# Mutating a minibinder against a DUF664 protein

The target, a DUF664 domain-containing protein from Glutamicibacter: MHTEIPDLLDALGDSRSLLREAYVDLDEQGFTHRPHPGGPSLQDPLRLAIELELGWCALITHGERAQDTQPSVATASSLTAALQQYALVAAATDALISSLTVFDRRLSVPPTPWTPPGSTWSLRRVIAHLITQTAFQAGQAQTLRAGLAAAASGS

The starting design, a 91-residue minibinder: SNLEVLEYLILKLSEDKHAILVKVKKEGEEPIYALISFEKEGDKSIIDVESSGGSLSKEDIIEIIAKVLNLSEEEVEKLKKTAKIEFKKVN

The site is largely helical. Binder strands lie across target L54, C57, A58, T61 and H62 and a mostly nonpolar stretch from A87 to L96, beside a target loop containing S72. All structures and binding changes here are computed from modelled interfaces, not measured. Each step mutates the incumbent, the best design so far.

## 1. F38->Y

Binder F38, on strand 3, packs against target L54, C57 and A58. Seemingly, the variant's predicted affinity is far lower than the incumbent's. No reliable pose emerges, perhaps because this nonpolar patch offers the added hydroxyl neither room nor a partner.

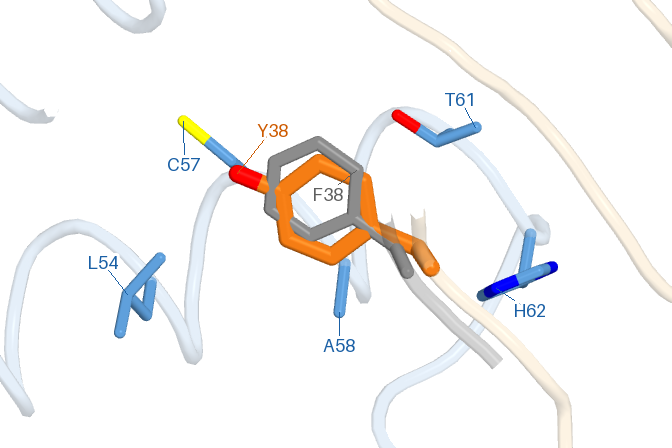
F38->Y near target L54, C57 and A58, with the old side chain gray, the new one orange and target residues blue. Dashes in these pictures mark polar contacts in a single prediction; the text goes by what most predictions agree on, which may be fewer bonds.

## 2. V22->E

Binder V22, on strand 2, grazes target A91, A92 and A95. The binder with glutamate is predicted to be a much weaker hit, and cannot be placed with confidence. Alanines cannot compensate a charge for lost water, which probably makes glutamate costly here.

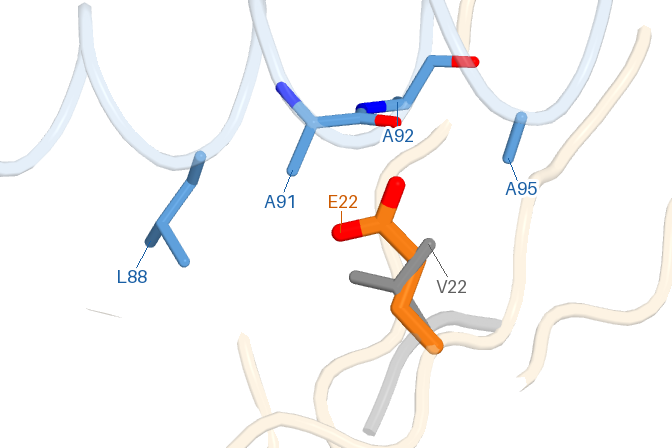
V22->E, laid onto the earlier pose, near target A91, A92 and A95.

## 3. K40->S

Binder K40, on strand 3, rests against target H62. Incorporating serine is expected to reduce affinity sharply. The pose becomes uncertain; lysine's length or positive charge may matter, though the contacts cannot say which.

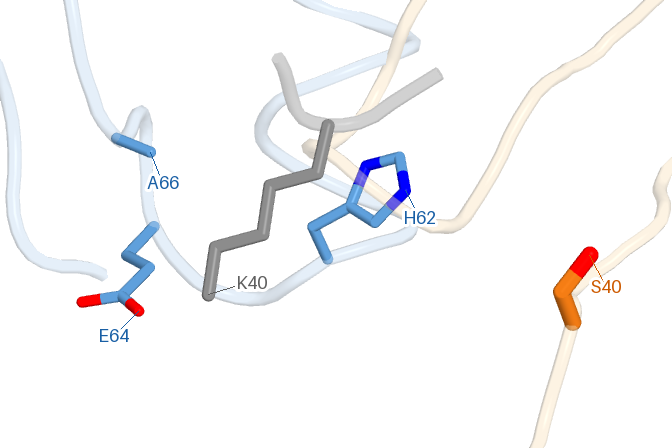
K40->S, laid onto the earlier pose, near target H62, E64 and A66.

## 4. Y8->E, F38->L and E39->Q

Binder Y8, on strand 1, packs on target A95 and S99, F38 covers the patch around C57, and E39 brushes H62. The variant's computed affinity is lower than the incumbent's, with no trustworthy pose. Losing two aromatic rings plausibly hurts, but no single mutation can be blamed.

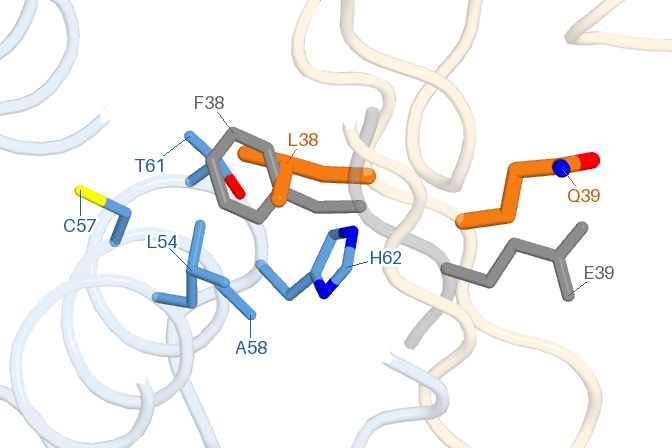
F38->L and E39->Q near target L54, C57, A58 and H62.

## 5. I10->L

Binder I10, on strand 1, sits against target L96. The leucine version is a weaker predicted hit. L10 only skims target L96 and S99, while binder F38 trades target L54 for T61. Isoleucine branches nearer the backbone, which suggests that shape matters as well as hydrophobicity.

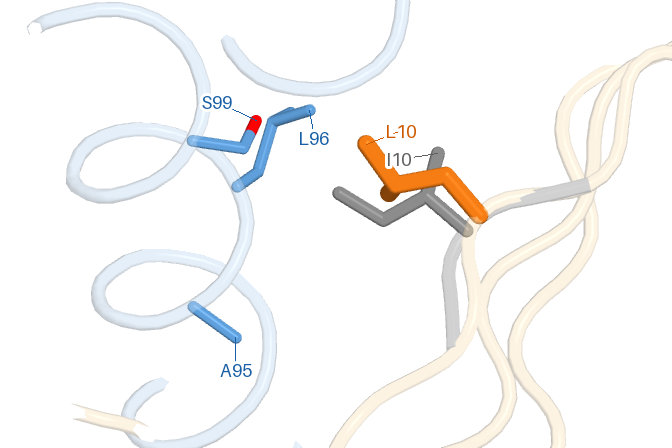
I10->L near target A95, L96 and S99.

## 6. E41->L

Binder E41, on strand 3, just reaches target Q67. Incorporating leucine is expected to leave affinity about the same, so the incumbent stays. L41 finds no lasting contact. Binder F38 and K44 lose target L54, and binder D43 loses S72, apparently at little cost.

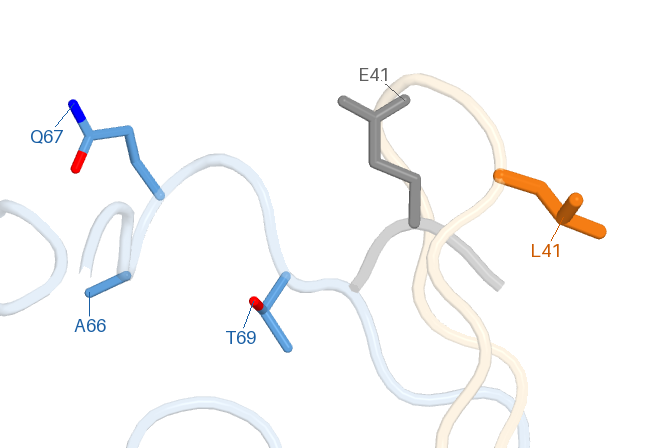
E41->L near target A66, Q67 and T69.

## 7. E39->L

Binder E39, on strand 3, lightly touches target H62. Predicted affinity roughly matches the incumbent's, and the mutation is not kept. L39 has no stable contact, but the pose shifts. Binder I47 gains target L54 and P71, and binder V49 gains L54, while binder F38, K40 and D43 let go of L54, H62 and S72, respectively. These changes may cancel.

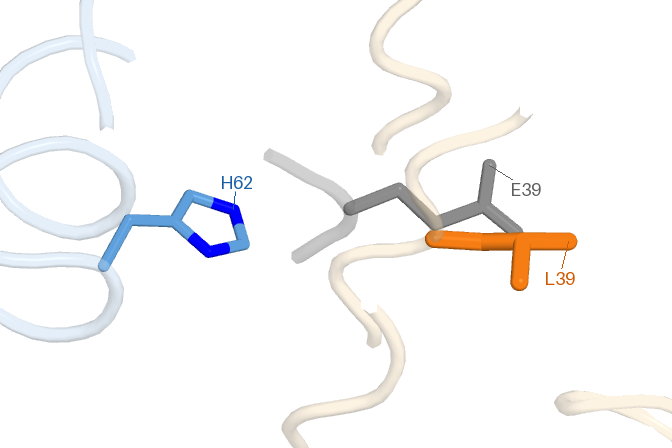
E39->L near target H62.

## 8. S45->E

Binder S45, on strand 4, makes glancing contact with target S72. The binder with glutamate is a stronger predicted hit and becomes the incumbent. E45 packs on target A58 and hydrogen-bonds to H62, a polar partner its longer side chain can reach.

The pose shifts too. Binder I47 packs on target L54 and forms a backbone-to-backbone hydrogen bond with S72, and binder V22 settles on A91. Binder D43, K44 and I46 lose S72, L54 and V89, respectively. The gain probably reflects both the new side chain and this reseating of strand 4.

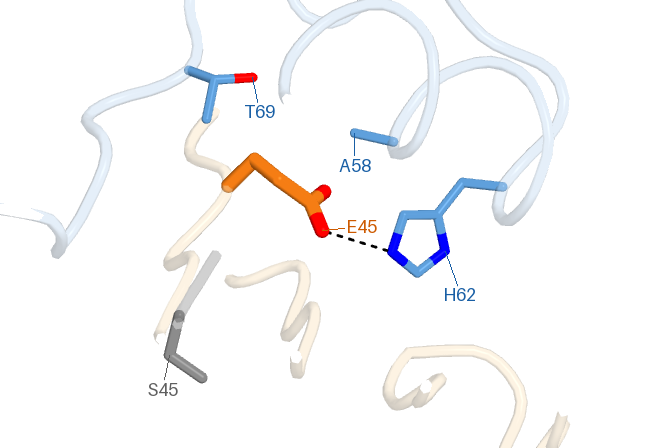
S45->E near target A58, H62 and T69, with the old binder laid onto the new pose.

## 9. I20->M

Binder I20, on strand 2, packs against target A92 and L96. Incorporating methionine is predicted to cut affinity severely, and no convincing pose results. A long, flexible side chain may fit worse than compact isoleucine, which also favors strand geometry.

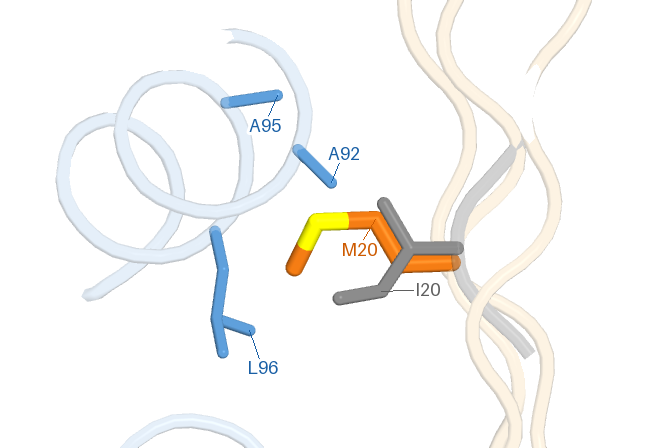
I20->M, laid onto the earlier pose, near target A92, A95 and L96.

## 10. H18->R

Binder H18, on strand 2, packs on target T61 and H62, hydrogen-bonding to the T61 backbone and to H62. The variant's modelled affinity is higher, making it the incumbent. R18 keeps the same contacts, while binder V22 loses its packing on target A91, so contacts alone do not explain the gain. Arginine's charge or hydrogen-bond donors may suit this spot better.

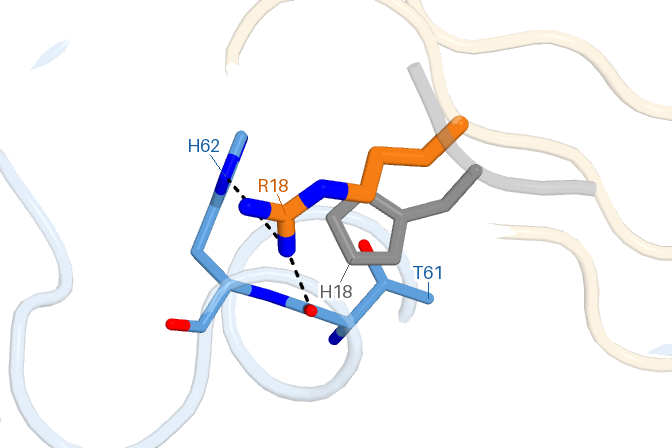
H18->R near target T61 and H62.

## 11. Y8->A

The ring of binder Y8 lies on target A95 and S99. The alanine version is predicted to be a far weaker hit. A8 makes no steady contact and the binder adopts a different pose, suggesting that the large side chain anchors strand 1.

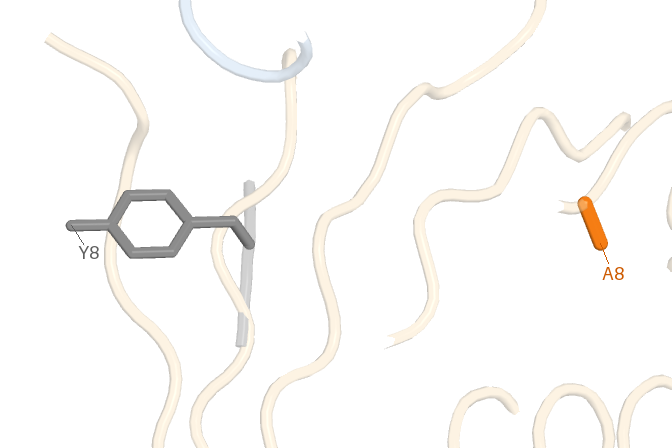
Y8->A, with the old binder laid onto the new pose and no target residue close enough to draw.

## 12. D43->S

Binder D43, in a loop, now forms a backbone-to-backbone hydrogen bond with target Q70. Incorporating serine is expected to reduce affinity greatly. That bond disappears and the pose shifts. Binder E45 loses target A58, H62 and S72, although binder I46 gains L54 and Q85, and F38's backbone bonds to H62. Serine has the same backbone groups, so aspartate may act indirectly by shaping the loop.

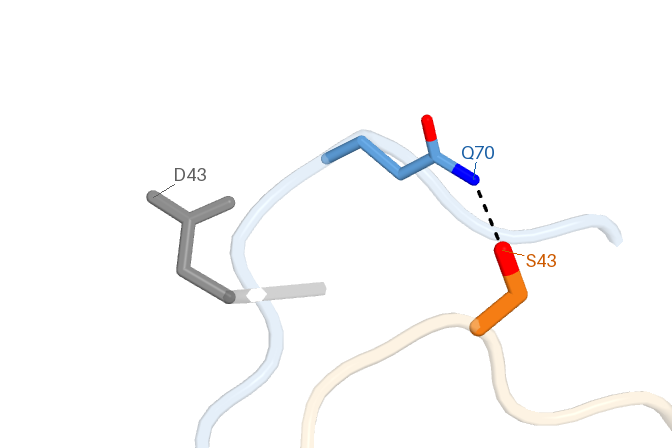
D43->S near target Q70, with the old binder laid onto the new pose.

## 13. N2->V, Y8->F and I46->M

Binder N2, in a loop, hydrogen-bonds to target R20, Y8 packs on A95 and S99, and I46, on strand 4, now only grazes S72. Computed affinity falls below the incumbent's. The pose is different, and none of the new residues holds a contact. Tyrosine's hydroxyl could matter, but the combined change cannot establish that.

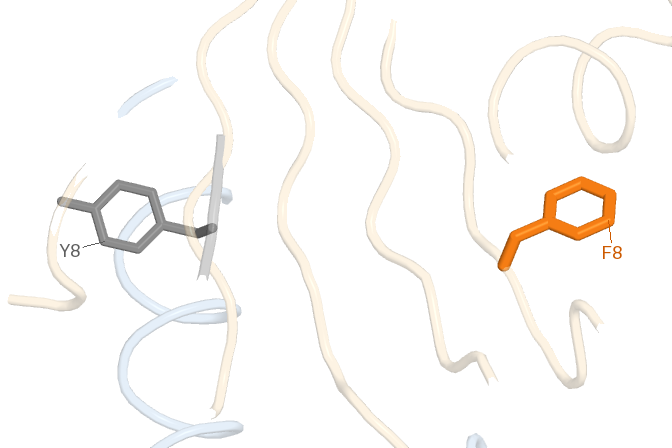
Y8->F, with the old binder laid onto the new pose and no target residue within drawing range.

## 14. I36->E

Binder I36, on strand 3, packs against target A92. The binder with glutamate is a much weaker predicted hit and lacks a dependable pose. As at position 22, the likely problem is a charge pressed against nonpolar surface.

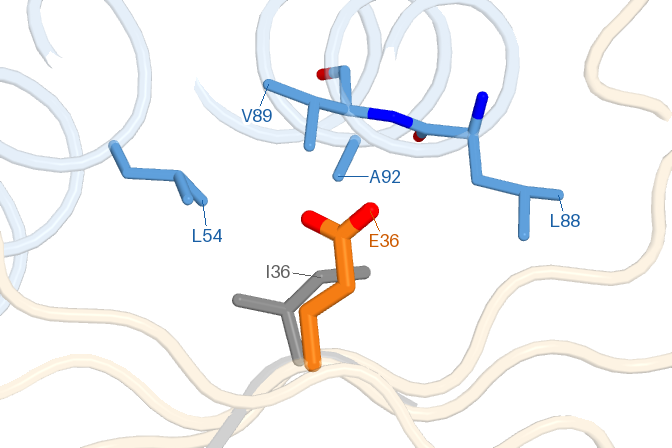
I36->E, laid onto the earlier pose, near target L54, L88, V89 and A92.

## 15. R18->E

Binder R18 packs on target T61 and H62, with hydrogen bonds to the T61 backbone and H62. Incorporating glutamate is predicted to lower affinity drastically. E18 still packs on and hydrogen-bonds to both residues, but the bond to the backbone is gone. Histidine and arginine can donate to a carbonyl, whereas charged glutamate cannot; repulsion from target E64 might also contribute.

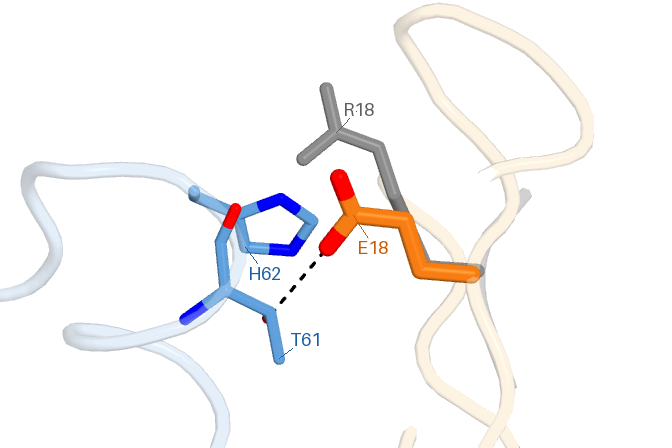
R18->E near target T61 and H62.

## 16. N2->D

Binder N2, near the chain's start, hydrogen-bonds to target R20. The variant's predicted affinity exceeds the incumbent's, and it takes over. Yet D2 has no persistent target contact. Longer-range attraction to R20 is conceivable, but the contacts leave the gain unexplained.

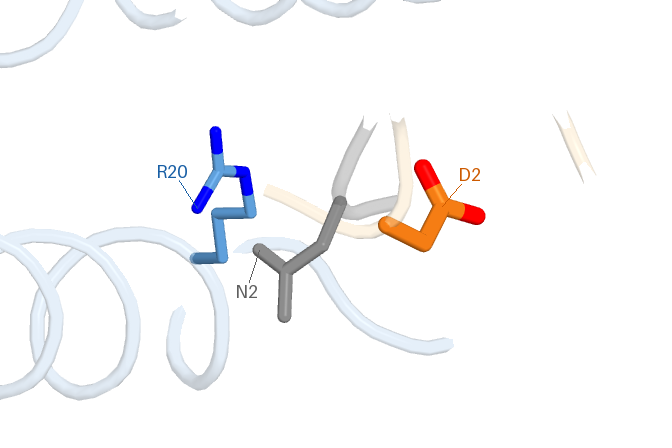
N2->D near target R20.

## 17. S37->G, E41->V and S55->E

Binder S37 and E41, on strand 3, and S55, in a loop, make no steady target contact. The binder with all three mutations is a stronger predicted hit and becomes the incumbent. The new residues also stay off the target, but binder I36 gains packing on target V89. A small adjustment of strand 3 may be responsible, though no mutation can be credited individually.

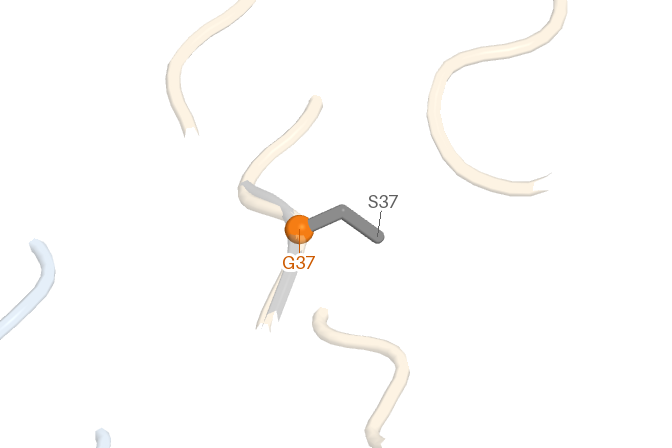
S37->G, with no target residue near enough to draw.

## 18. K40->R

Binder K40 now only brushes target A66 and Q67. Incorporating arginine is expected to leave affinity essentially unchanged, so lysine stays. R40 packs on and hydrogen-bonds to target H62 without evident benefit. Together with step 3, this suggests that a long, positive side chain matters more than that particular contact.

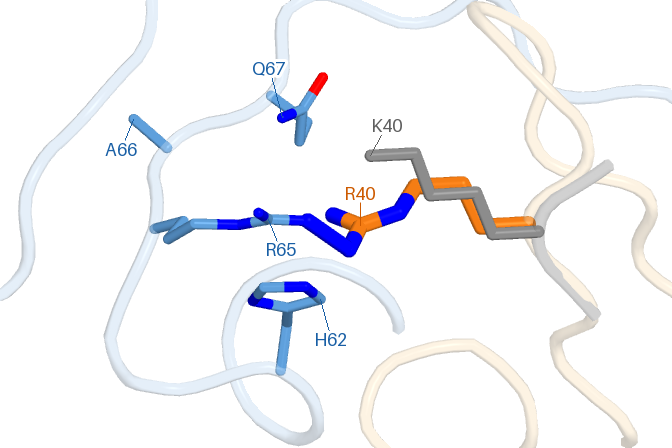
K40->R near target H62, R65, A66 and Q67.

## The resulting design

The best design overall comes from step 17 and carries N2->D, H18->R, S37->G, E41->V, S45->E and S55->E. It is predicted to bind far better than the start, with a confidently modelled interface.

Its sequence: SDLEVLEYLILKLSEDKRAILVKVKKEGEEPIYALIGFEKVGDKEIIDVESSGGELSKEDIIEIIAKVLNLSEEEVEKLKKTAKIEFKKVN

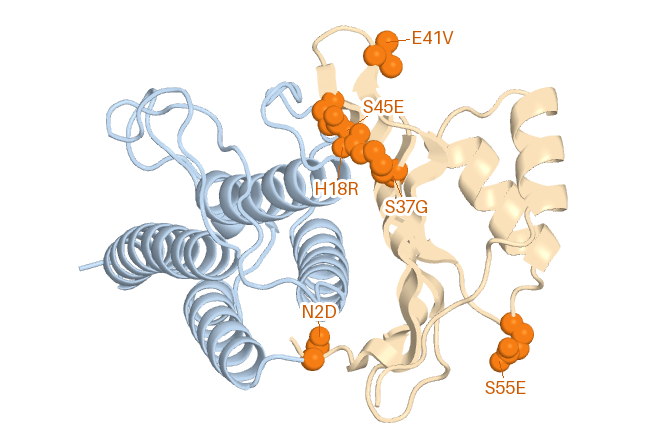
The final complex, with the target pale blue, the binder pale orange and side chains that differ from the start as orange spheres.

## What this target wants from a binder

The predictions favor well-fitted nonpolar side chains across the target helices. Binder I10 meets target L96, I20 spans C57, T61, A92 and L96, and I36 meets L54, V89 and A92. Binder F38 covers target C57 and A58, while Y8 lies on A95 and S99. Binder L3, V5 and A34 add packing around target A87, L88 and A91, though they are never varied.

At the polar edge, the predictions favor arginine at binder position 18, which in the final model hydrogen-bonds to target T61 and the A58 backbone. They also favor glutamate at 45, aspartate at 43 and 2, and lysine or arginine at 40. Strand 4 grips the target loop through backbone bonds from binder E45 to Q70 and S72 and from I47 to S72, with binder I47 and V49 packing on L54.

The predictions disfavor glutamate at binder positions 18, 22 and 36, tyrosine at 38, alanine at 8, and serine at 40 or 43. Even the conservative I10->L and I20->M lower predicted affinity. Like charges remain close between binder E15 and target E64, and between binder D43 and target D68, but step 12 cautions against assuming that removing such a charge will help.